The target is the HTH-type transcriptional repressor NsrR from Dietzia timorensis.

Target sequence: MFNRRSGSVSFEIVQLTTTSLLALRALVLLARFRRSGQRATAASLAVELGTSSSQVAKVLSTFVDEGLIDAHRGRGGGLEISEAGLSTTADTVMTLAEGERPHEGQTGNPDALMIGRLPEALEAARKAYLDALSGYTLADLAATPPGDLGLRGVPTIGSQLR

Starting minibinder sequence: SPPATKRDPRLLFNDLFDEYNDEGIIAELIIEAAEWGAENGASPDEVLSFTDTQVTLYGDFLDEDDLDEIDRRVEAALAAAAAR

Modelled complex:
């Protein structure tokens, strides 16, 4: 019933990778900045996210291309989540961040099929977690819950009056 | 002529940066992708939007001389493309 072997990677969904989680965190952070009337830079997001600014820029490039982030060059510029971005759901962010569609083609082999019904079960699990994430827009995720978000080292950004 | 096969400077920049993975040459990669786009059917608006986006995203790695050179080279590429 319960998994007694804590720390097993086999229990956790690897599709919540560093890249997709970074994308979600960065976009939620941008959405929170927008509520306080602020723009961010890749550098300021990198400080908050505990990563490098080039990694943030690389991850966010897709979302600028898709129109979910507006990039404003020059003084007073920066990055701002767009209206379309605020309305975008977390499952869409995950899909865009991975650039991914599950491999439709098999590596041409009985090996892919010899795992029995495991691929079918894993695809059902993936669909279920994406369906759950589809219930949350980035605006929803940016809302401050009662109490803390549990974020370590991330300052409380709850703007008073912006 | 046939519908232009649009060449997106964003895709070229991303491929180049992934290949080189060298933050010290980001300005030159932006310029290369913008010039290529202008020469290969990207509109002036697409090239300028691309340039402004990359400069904003990668601003930490670009000093004022880099920005001036990017602007100079992109303007020249767009002028050359318009002359065709």

Every structure and every effect on binding described here is computed rather than measured.

The first design makes the replacement D71E in helix 4 of the binder, where Asp71 forms a salt bridge with the target's Arg73. The predicted result is a large loss of binding, and the binder can no longer be placed reliably on the target. Glutamate keeps the charge but adds a methylene group, which suggests that this salt bridge depends on reach as well as charge. The starting design remains the current lead.

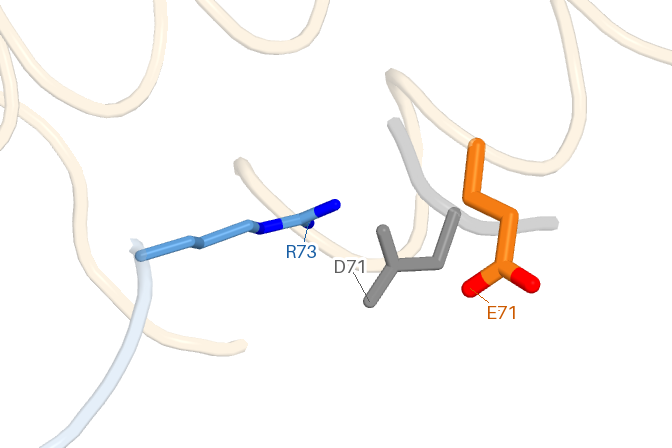
D71E beside target Arg73, with the old side chain in gray, the new one in orange and the target in blue. Here and below, any dashes link polar atoms that lie close in one sampled model; some don't hold up in repeat predictions, and the text doesn't count them.

The replacement T56W falls in binder helix 3, where Thr56 rests against the target's Ala71 and Gly78 and hydrogen-bonds to the backbone of Arg73. In the prediction, this design badly underperforms the current lead. No dependable bound arrangement emerges, probably because the indole ring is too bulky for a spot so close to the target's backbone.

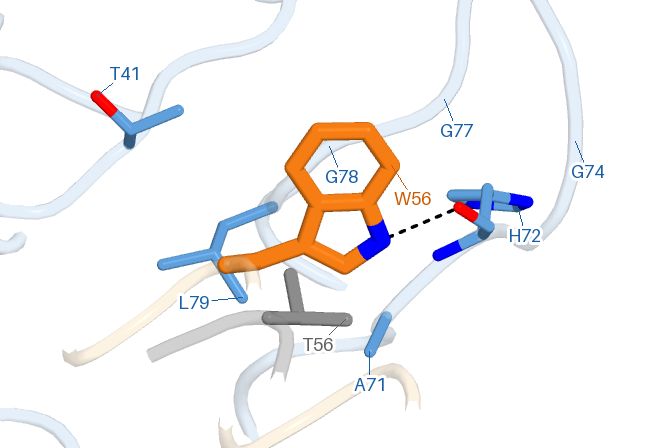
T56W among target residues Thr41, Ala71, His72, Gly74, Gly77, Gly78 and Leu79.

One turn earlier in that helix, T53Y replaces a threonine that touches the target's Val64. Its computed effect on binding is strongly unfavorable. The binder's position becomes uncertain, and a plausible reading is that an aromatic ring cannot fit where the small threonine sits.

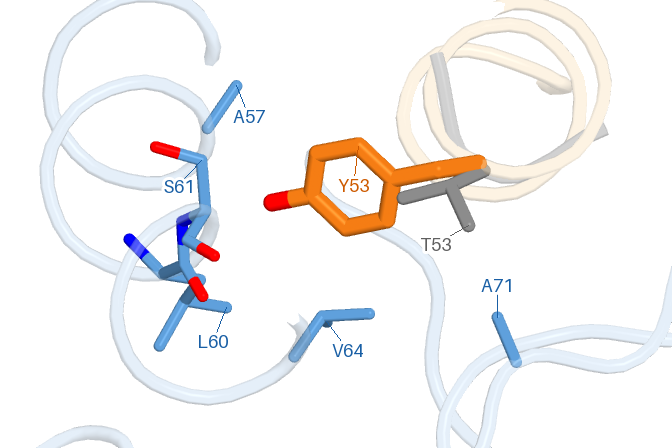
T53Y with target residues Ala57, Leu60, Ser61, Val64 and Ala71.

Binder Asp52, also in helix 3, lies against the target's Arg73 and forms a salt bridge with it. The replacement D52L is likely a major setback, as the modelled complex has no well-defined arrangement. Leucine is branched like aspartate but uncharged, so losing the attraction to arginine is the probable cause.

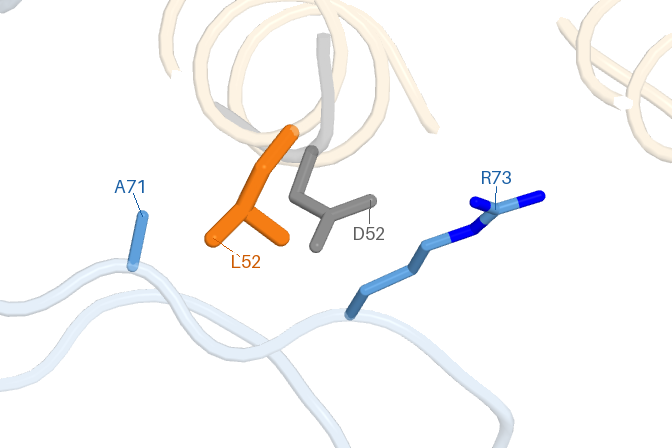
D52L near target Ala71 and Arg73.

Farther along helix 3, binder Phe61 leans on the target's Ser54. When F61S is introduced, the complex is predicted to be weaker. The new serine makes no lasting contact with the target, which suggests that the ring covers surface a short side chain cannot reach.

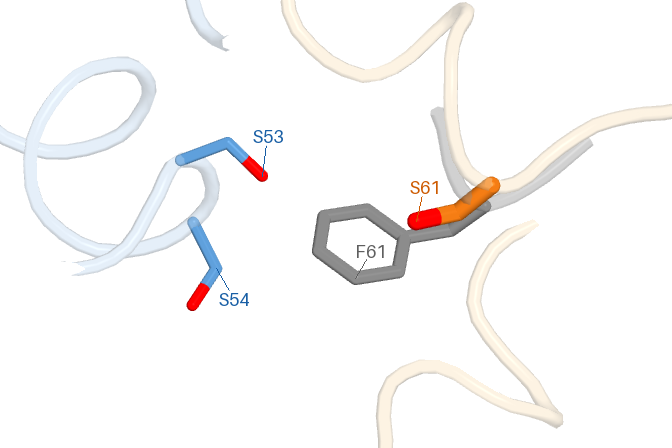
F61S with target Ser53 and Ser54.

T53L returns to binder Thr53 and its contact with the target's Val64, this time with an aliphatic side chain. Basically, it pushes predicted binding sharply downward, leaving no convincing placement for the binder. Both leucine and tyrosine are larger than threonine, so space may be the limit here, although the loss of threonine's branching or its particular hydroxyl could also matter.

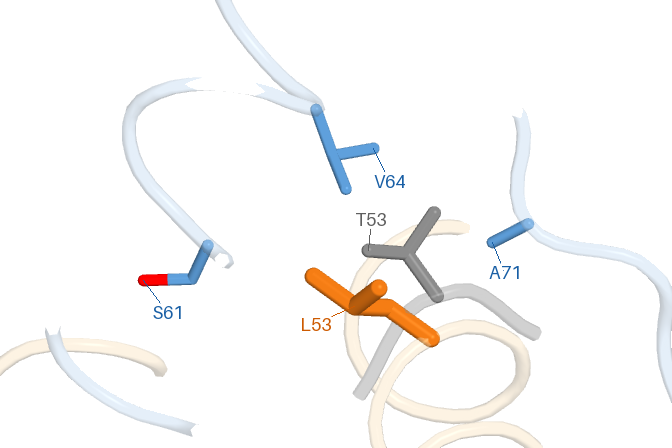
T53L with target Ser61, Val64 and Ala71.

In a binder loop, E23S shortens a glutamate that touches the target's Ser54 and hydrogen-bonds to it. The computed verdict is a loss of binding. Ser23 holds no persistent contact with the target: serine can form hydrogen bonds, but it is presumably too short to make this one.

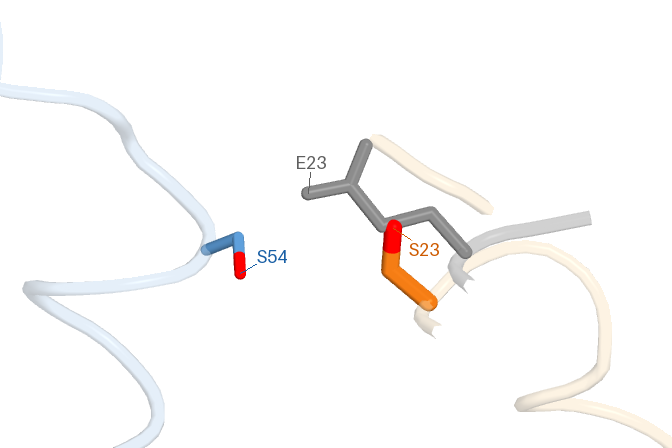
E23S and target Ser54.

Binder Val55, in helix 3, sits against the target's Arg73, and V55D puts an acid in its place. This design is predicted to fall far short of the current lead, which is still the starting sequence. Yet Asp55 keeps the contact and adds a salt bridge to Arg73, so the contacts do not explain the result. Perhaps another negative charge near binder Asp52 and Asp71 costs more in repulsion and lost hydration than the bridge repays.

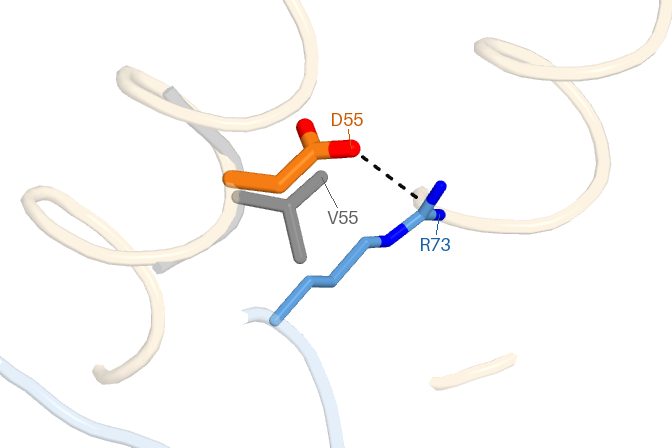
V55D next to target Arg73.

T56V swaps a hydroxyl for a methyl group at binder Thr56, which touches the target's Ala71 and Gly78 and hydrogen-bonds to the Arg73 backbone. The modelled effect on binding is favorable. The hydrogen bond disappears, but Val56 now nestles against target His72, Arg73 and Leu79 as well as Ala71 and Gly78. Considered alongside tryptophan, this suggests a snug site that rewards extra nonpolar surface at about the same size. The T56V design becomes the current lead.

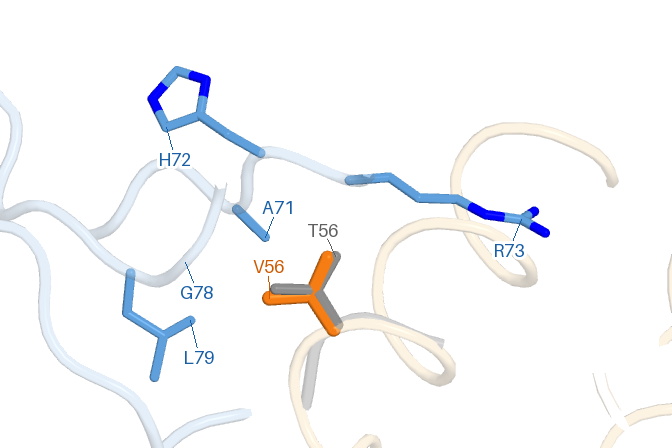
T56V among target Ala71, His72, Arg73, Gly78 and Leu79.

On that background, E23R reverses the charge of the loop glutamate that hydrogen-bonds to the target's Ser54. It is likely a severe setback for binding, according to the prediction. Arg23 finds no stable partner on the target, and binder Tyr58 also loses its contact with Ser54. Serine and arginine both give up the hydrogen bond, but arginine's bulk or charge may additionally unsettle the neighboring interface.

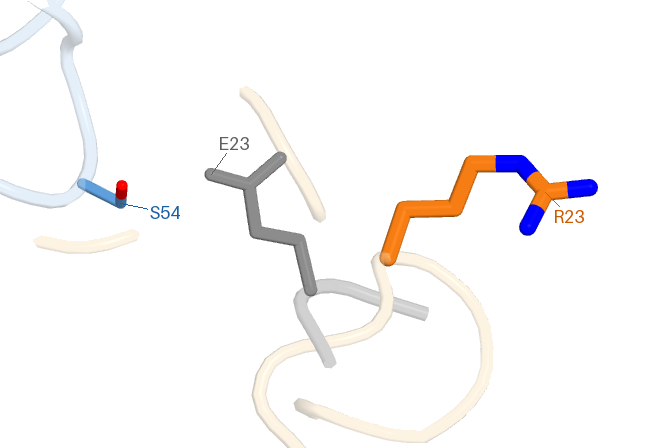
E23R and target Ser54.

The binder's Gln54, in helix 3, has no consistent contact with the target. With Q54M in place, the complex is expected to be tighter. Met54 only grazes the target's Ser61, which hardly accounts for the gain. Methionine is flexible, nonpolar and comfortable in helices, so it may help by settling helix 3 within the binder. The current lead now carries T56V and Q54M.

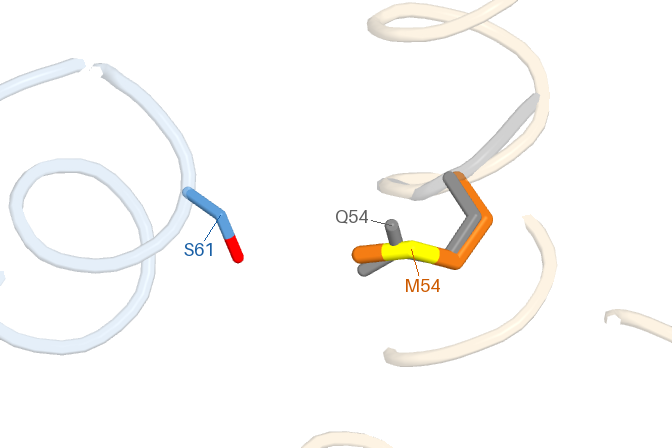
Q54M near target Ser61.

In helix 4, L67M replaces a binder leucine that just brushes the target's Arg73. Essentially, it moves predicted binding nowhere. Met67 makes the same marginal contact, so these similarly sized nonpolar residues seem interchangeable here. The replacement is not carried forward.

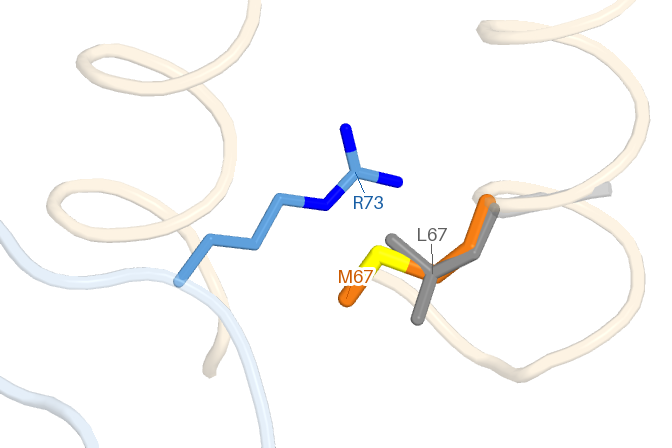
L67M near target Arg73.

L57G removes a helix 3 side chain that, in the current lead, fits against the target's Ala57, Ser61, Val64 and Leu79. The prediction is a heavy loss of binding, with no trustworthy bound position. Glycine probably empties a largely hydrophobic contact, and its flexibility may also weaken the helix.

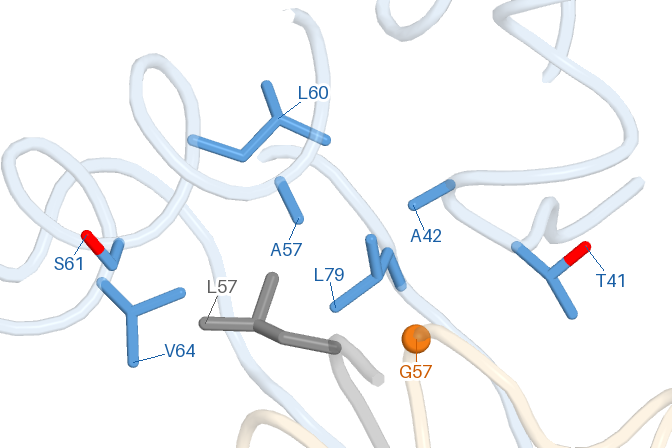
L57G with target residues including Ala57, Leu60, Ser61, Val64 and Leu79.

P9N changes a proline in binder helix 1 that makes no sustained contact with the target. As modelled, this design outperforms the current lead. Asn9 does not engage the target either, but binder Arg7 gains a salt bridge with target Glu100. Removing proline's backbone constraint may let this part of the helix adjust and bring the arginine within range. P9N joins T56V and Q54M in the current lead.

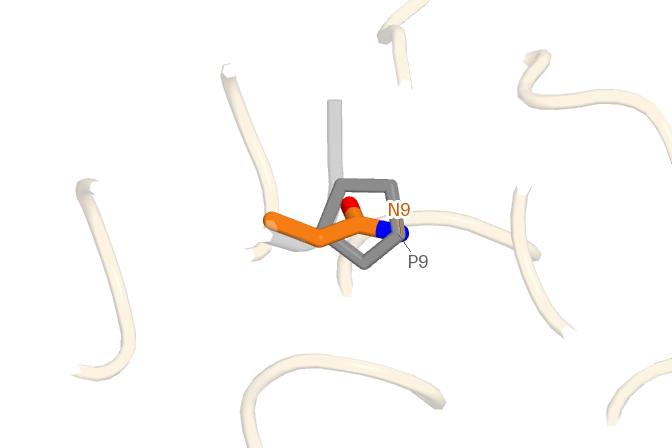
P9N, with no target residue close enough to be drawn.

V56A trims the binder valine that contacts the target's Ala71, His72, Arg73, Gly78 and Leu79. Its predicted effect on binding is unfavorable. Ala56 still touches Ala71, His72 and Arg73 but no longer reaches Gly78 or Leu79. Alanine appears to underfill a site that tryptophan overfills and that valine suits better than the more polar threonine. Val56 stays.

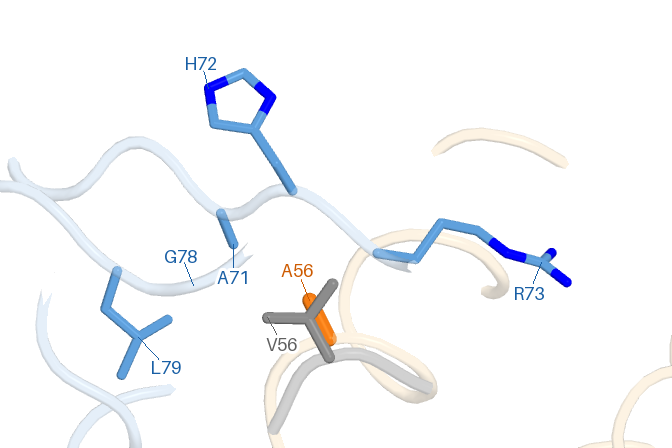
V56A among target Ala71, His72, Arg73, Gly78 and Leu79.

The best design overall combines P9N, Q54M and T56V. It is predicted to bind far better than the starting design, and its interface is modelled with confidence.

Final sequence: SPPATKRDNRLLFNDLFDEYNDEGIIAELIIEAAEWGAENGASPDEVLSFTDTMVVLYGDFLDEDDLDEIDRRVEAALAAAAAR

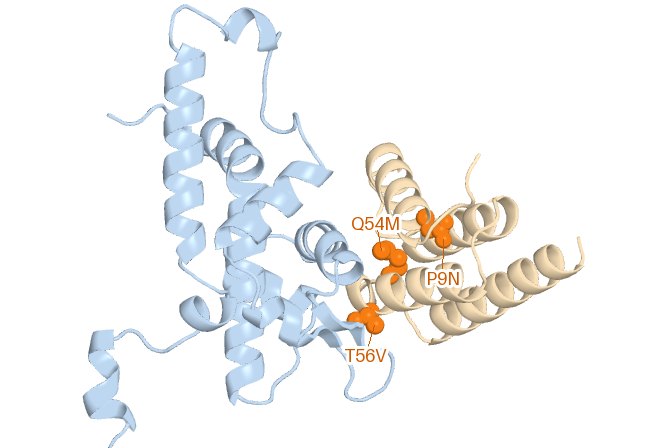
The final complex, with the target in pale blue, the binder in pale orange and the side chains that differ from the start as orange spheres.

Against NsrR, the predictions favor an interface built around binder helix 3, with side chains closely matched to the available space. Position 56 does best with valine, which spans the target's Ala71 to Arg73 and reaches Gly78 and Leu79. Position 57 favors leucine's nonpolar bulk against target Ala57, Ser61, Val64 and Leu79. Position 53 favors the compact threonine beside target Val64, and position 61 the phenylalanine ring over target Ser53 and Ser54.

Around this core, the predictions favor polar partners of suitable length and charge. The target's Arg73 is best served by aspartates at binder positions 52 and 71 with a nonpolar valine at 55, and the target's Ser54 by glutamate at 23. In helix 1, binder Arg7 pairs with target Glu100, Arg10 with Asp65 and Glu100, and Asp18 with Lys58, although none of these binder residues is tested by replacement. Positions with little or no direct contact also matter, since methionine at 54 and asparagine at 9 each improve predicted binding.

The changes the predictions disfavor are bulky residues at binder positions 53 and 56, shortened side chains at 23, 56, 57 and 61, and a positive charge at 23. They also argue against disturbing the acids around the target's Arg73, whether by removing the one at 52, lengthening the one at 71 or adding another at 55.